# Fitting a nanobody to the strands of a DUF2845 protein

A protein surface that mixes exposed hydrocarbon with charged groups poses a chemical problem: a binder must cover the nonpolar patches while supplying partners for the polar groups it takes out of water. The target here, a DUF2845 domain-containing protein from Pseudomonas, has such a surface, with valines and an isoleucine among glutamates on its strands and arginines in nearby loops. All structures and binding effects below are computed rather than measured, and may be mistaken.

Target sequence: MPHFSFKRGLYLALVMTTVSVALDAQAASTLRCGSQLVSTGDRTFEVQQKCGEPVSQQVVSSREVVNYYRQSEEVIVEEWVYGPSHGMYQYLRFVGGRLTEINSKRGN

Starting nanobody (VHH): QVQLQESGGGLVQPGGSLRLSCAASGFTFSEYRMYWVRQAPEKGLEWVSTIGRRGGTAYYKDSVKGRFTVSRDNAKNTLYLQMNSLKPEDAAQYYCAALRPYGSGGDYYRGQGTQVTVSS

Predicted complex (target, then binder):
Amino acid sequence: MPHFSFKRGLYLALVMTTVSVALDAQAASTLRCGSQLVSTGDRTFEVQQKCGEPVSQQVVSSREVVNYYRQSEEVIVEEWVYGPSHGMYQYLRFVGGRLTEINSKRGN
Amino acid sequence: QVQLQESGGGLVQPGGSLRLSCAASGFTFSEYRMYWVRQAPEKGLEWVSTIGRRGGTAYYKDSVKGRFTVSRDNAKNTLYLQMNSLKPEDAAQYYCAALRPYGSGGDYYRGQGTQVTVSS
């Protein structure tokens, strides 16, 4: 059944779409929530305490990491979204409960 | 010692319902975000739901929205998952989890799990 040549076209379209979205993001190492500041490295407890509940939270993937004892462990990757604030949304990425990325994006 | 004990799993037909419980001890339950995760044989760990500390805000994987409801009773140190309209793809070992406040990435407290089986 040789009918899947068009899947290459769909792949290329999906790749182009994801690249475009990624180019609009602005990376940061800190985020201000009112009078408080969160930083990469902070845990979910700290971020929730300082910034409150996000408007959106989901687990977007999992990955395998090597701990101090050289053992592999599977961790979840979560995305929290805050905003809008002055037209901006803040996308926070947590790997195993540790904040690793803060990306700002304009809302539509 | 932190302990999480899941219960309430079982065998149901497609379209059926189950209510899972998770009894927690050994930590201040009301200060932790709680997670439901599941694992089917030969598959990775899959997130199902998260509930905030006070129980007023809940988050769901898209495929379970409208069918599953997470809740918590902080006075009883218990987390719940009401599962309605169960489908064969929901069959898995279900775990409640809390993120450890210490450790290099990814450590969760979780229990032994409770099995959910959906068969026609």

Numbering is sequential along each chain, not by an antibody scheme. Each variant is made from, and compared with, the working design, meaning the best so far.

## CDR3 and the target's loops

The first mutation is G105W, in the binder's third binding loop, CDR3. Predicted affinity increases. The glycine only grazes target E73, V75 and G96, and the tryptophan only grazes V66 and E73, so direct contacts do not explain the gain. W105 is carried forward.

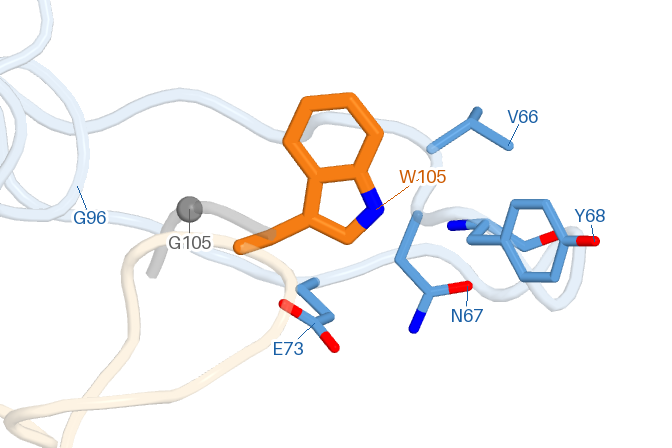
G105W near target V66, E73 and G96, with the old residue gray, the new one orange and the target blue. Only one of the repeated predictions is pictured each time, with dashes for its possible hydrogen bonds; only those that persist from model to model count as bonds in the text.

With P101Y/Y108F, predicted affinity is higher again. Binder P101 hydrogen-bonds through its backbone to target R43, whereas Y101 lies against R43 and G97 and hydrogen-bonds to T44 and the G97 backbone. Either ring at binder position 108 rests on target I76. The richer contacts at 101 suggest a cause, though this pair cannot isolate it. Both mutations are kept.

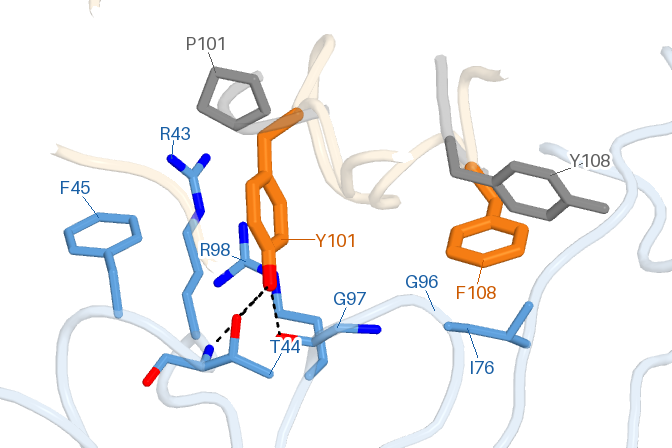
P101Y/Y108F with target R43, T44, I76 and G97, the old binder overlaid on the new pose.

F108E lowers predicted affinity sharply. The phenylalanine covers target I76, and with glutamate no reliable binding arrangement emerges. A carboxylate is probably a poor partner for that hydrocarbon, especially near target E73 and E74.

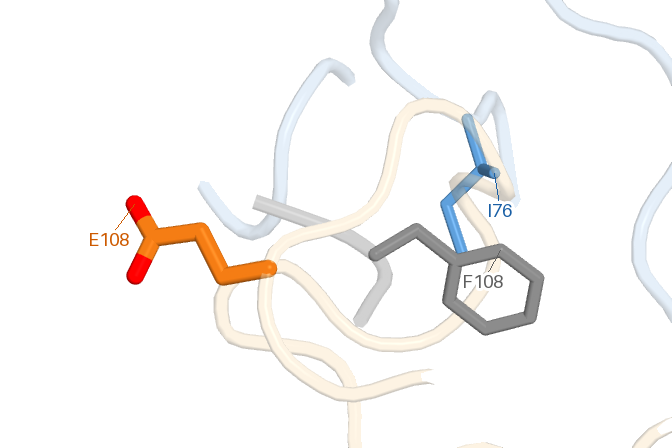
F108E beside target I76, overlaid on the earlier pose.

Predicted affinity is also far lower for T57P/Y101R, whose placement on the target is uncertain. Proline may distort CDR2 where T57 meets target E53, and arginine would bring positive charge toward target R43. Either could be responsible.

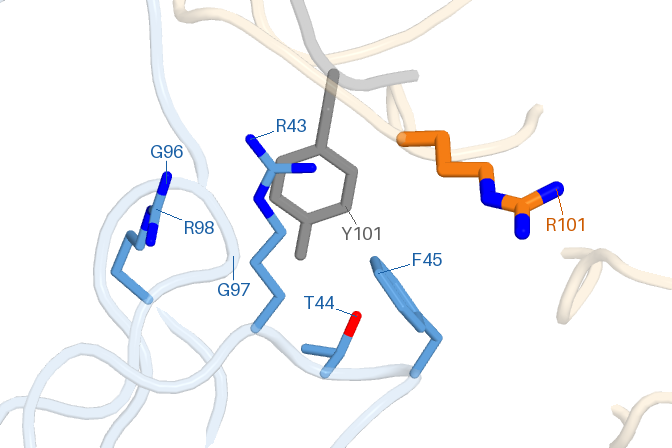
Y101R near target R43, T44 and G97, overlaid on the earlier pose.

## CDR1, CDR2 and the acidic strands

R54N/T57S, both in CDR2, gives a large increase in predicted affinity. Neither residue at binder position 54 touches the target consistently, and serine sits against target E53 as threonine does. Elsewhere, binder D107 gains a hydrogen bond to the target E74 backbone. The local contacts leave the size of the gain unexplained. Both mutations join the working design.

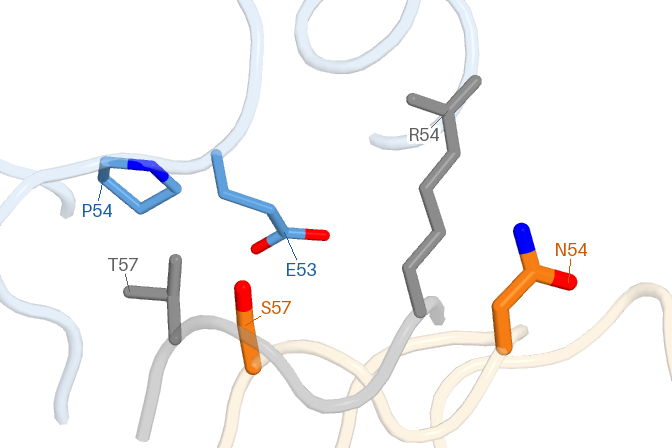
R54N/T57S with target E53 and P54.

For T50Q/R53Y, predicted affinity decreases greatly, and no dependable complex is modelled. Binder T50 nestles against target Q57 and hydrogen-bonds to it, while R53 merely brushes target Q48. A longer glutamine might overshoot Q57, although the tyrosine could also contribute.

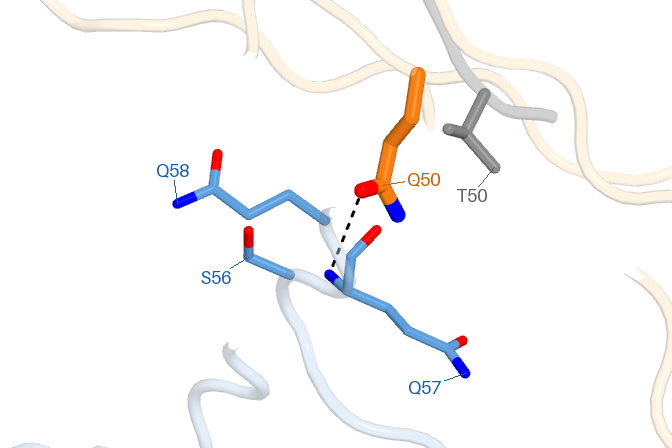
T50Q beside target S56, Q57 and Q58.

Y35F, in CDR1, makes predicted affinity much lower. The tyrosine contacts target V59, I76 and E78 and hydrogen-bonds to E78. Phenylalanine lacks only the hydroxyl, yet the binder can no longer be placed reliably. This suggests that a ring covering this carboxylate must also give it a polar partner.

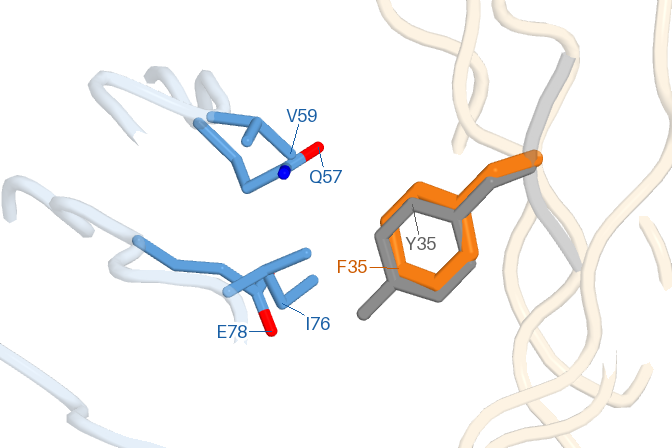
Y35F among target V59, I76 and E78, overlaid on the earlier pose.

## Around target E53 and R98

S57K/G103Y brings a steep decrease in predicted affinity. Lysine trades the serine's contact with target E53 for a hydrogen bond to the P54 backbone, forming no salt bridge. Binder G103 skims target R43 and R98, but tyrosine finds no lasting contact there, and binder D107 loses its bond to target E74.

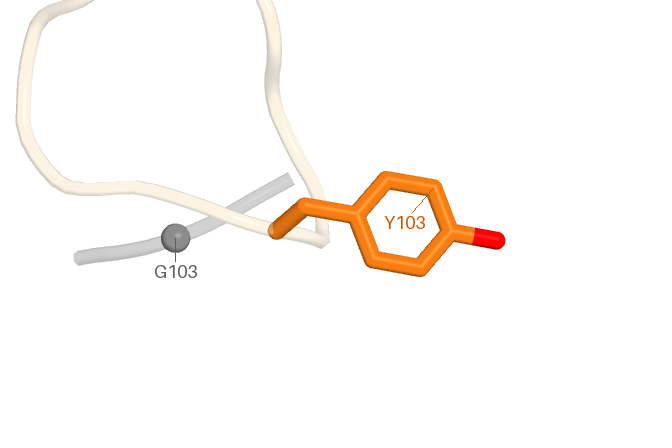
G103Y, with no target residue near enough to draw.

With S57M/S104N, predicted affinity is far lower and the binding geometry is unresolved. Binder S57 lies against target E53, and S104 hydrogen-bonds through its backbone to target R98. Larger side chains might crowd either spot.

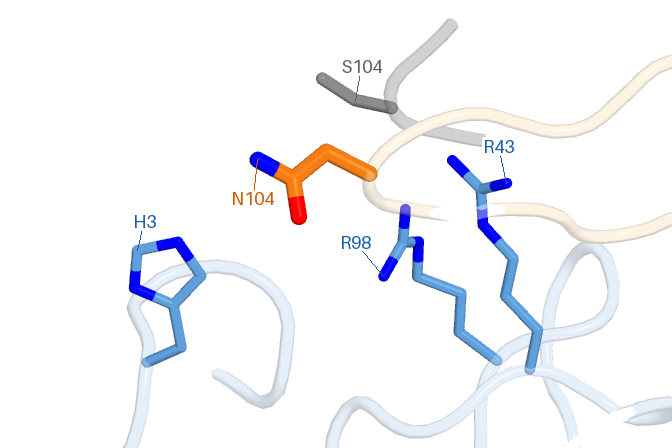
S104N near target R43 and R98, overlaid on the earlier pose.

Predicted affinity falls heavily for Y35N/S104V, with no convincing complex. Asparagine is polar but probably too short to reproduce the tyrosine's contacts with target V59, I76 and E78. Branched valine may also disturb the backbone that meets target R98.

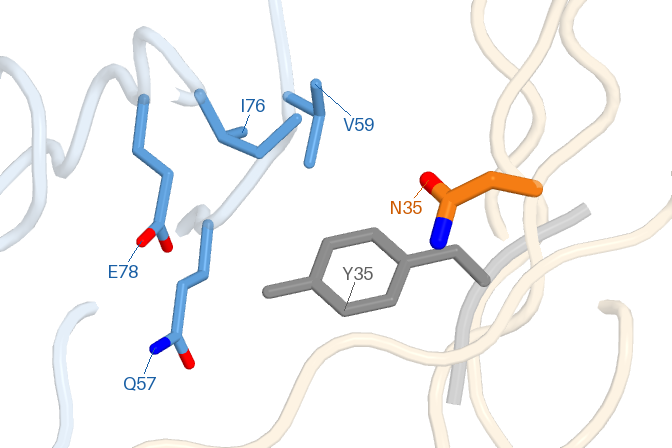
Y35N with target V59, I76 and E78.

S104G/F108Y greatly decreases predicted affinity. The binder shifts, leaving G104 with only a glancing contact to target R98. F108 lies on target E74 and I76 and pairs its backbone with that of E74, whereas Y108 scarcely reaches I76. Binder Y101 also loses its hydrogen bonds. Added loop flexibility or the restored hydroxyl could underlie the shift.

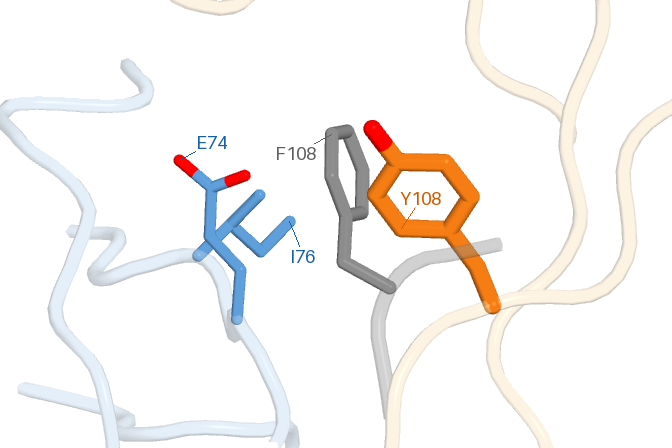
F108Y beside target E74 and I76.

For G52R in CDR2, predicted affinity is much lower. The glycine lightly touches target E53, so arginine might seem a natural partner, but no trustworthy arrangement results. There may simply be no room for it.

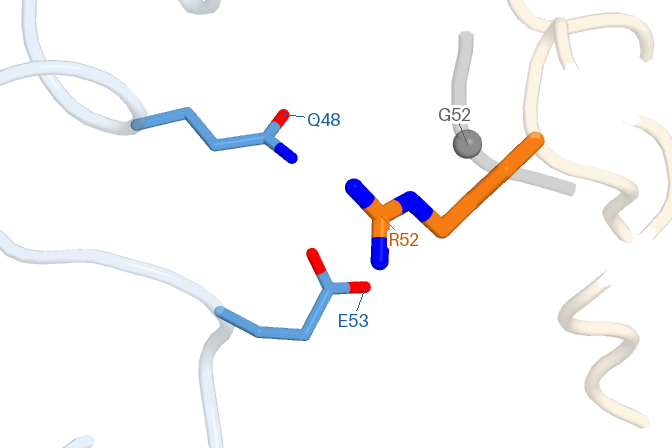
G52R near target Q48 and E53.

## Aromatic positions across the interface

Reverting to proline with Y101P sharply reduces predicted affinity. The tyrosine's contacts with target R43, T44 and G97 give way to proline against F45. As the binder shifts, W105 gains contact with target V65, but Y35 leaves target V59 and I76, and L99 leaves I76. Y101 thus appears to help position the whole interface.

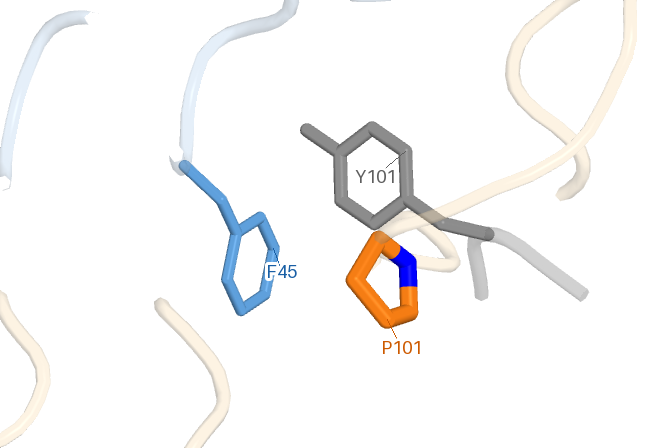
Y101P beside target F45, the old binder overlaid on the new pose.

Predicted affinity is lower with Y101R/W105G. Arginine replaces the tyrosine's interactions with a backbone hydrogen bond to target R43 and contact with F45. Glycine gives up the tryptophan's packing against target V95, present in the current working design. Backbone hydrogen bonds from binder S104 to target R98 and from binder G106 to target G96 also disappear.

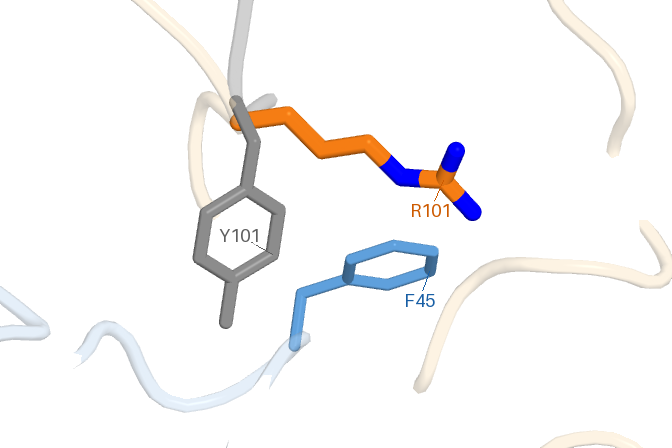
Y101R beside target F45, the old binder overlaid on the new pose.

S57L/Y59Q causes a large decrease in predicted affinity and leaves the binder's position uncertain. Binder Y59 spans target P54, S56 and Q57 while hydrogen-bonding to E53 and the P54 backbone. Glutamine probably cannot replace that broad, rigid surface, though leucine may share the blame.

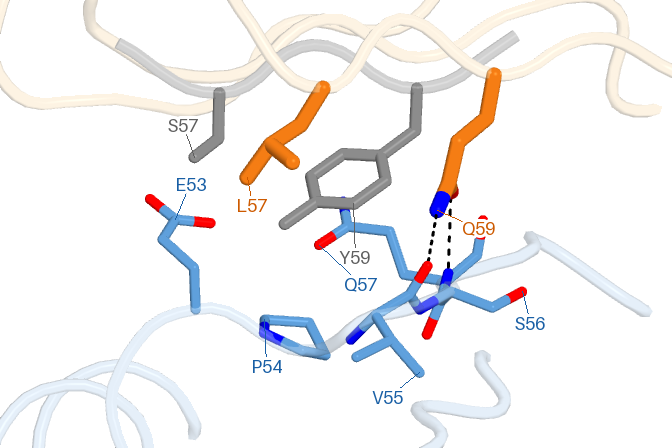
S57L/Y59Q with target E53, P54, S56 and Q57.

With Y35G/Y59F, predicted affinity is far lower, and the binder docks differently. G35 makes no consistent contact, while F59 moves to target V59, V60 and S61. Removing the hydroxyls that engage target E78 and E53 plausibly costs the binder its alignment, although the missing ring at 35 could matter as much.

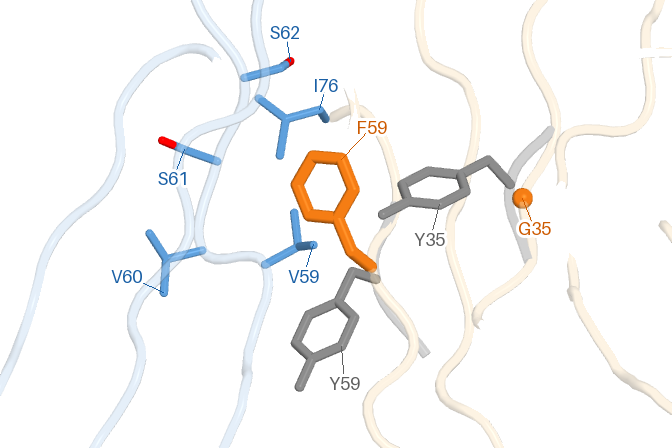
Y35G/Y59F with target V59, V60, S61 and I76, the old binder overlaid on the new pose.

W105G alone decreases predicted affinity greatly. Packing against target V95 becomes a faint touch on G96, and binder Y101, D107 and F108 lose hydrogen bonds to the target backbone. The tryptophan seems to organize CDR3. Its removal costs more here than alongside Y101R, a difference the contacts do not explain.

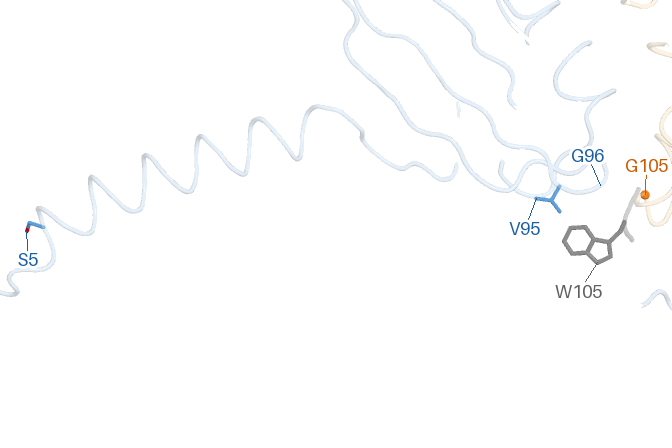
W105G near target V95 and G96.

## The interface as a whole

The best design carries R54N/T57S/P101Y/G105W/Y108F. Its predicted affinity is far higher than that of the starting nanobody, and its interface is modelled with confidence.

Final sequence: QVQLQESGGGLVQPGGSLRLSCAASGFTFSEYRMYWVRQAPEKGLEWVSTIGRNGGSAYYKDSVKGRFTVSRDNAKNTLYLQMNSLKPEDAAQYYCAALRYYGSWGDFYRGQGTQVTVSS

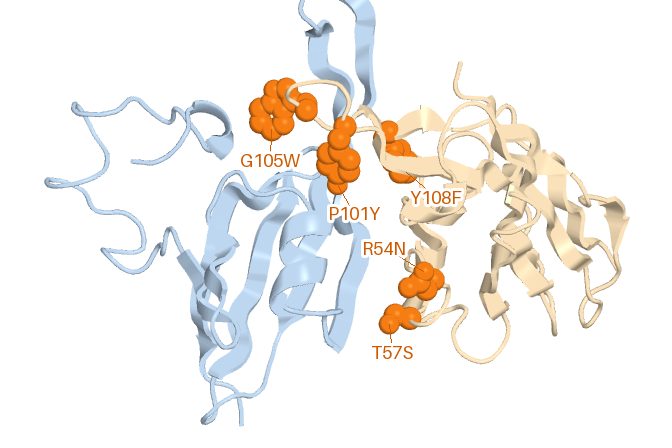
The final complex, with the target pale blue, the binder pale orange and the mutated side chains as orange spheres.

The predictions favor aromatic side chains matched to their surroundings. Tyrosine suits binder positions 35, 59 and 101, where it combines packing with hydrogen bonds to target E78, E53 and T44, respectively, although the hydroxyl's importance is isolated only at 35. Tryptophan at 105 and phenylalanine at 108 cover target V95 and I76, within a stretch of CDR3 that hydrogen-bonds to the target backbone.

In CDR2, the predictions favor compact residues: glycine at 52 and, on evidence from paired mutations only, threonine at 50 and serine at 57, accompanied by asparagine at 54. They disfavor negative charge at 108, removal of the rings at 101 or 105, and long cationic side chains at 52 or 57, even though target E53 lies close by.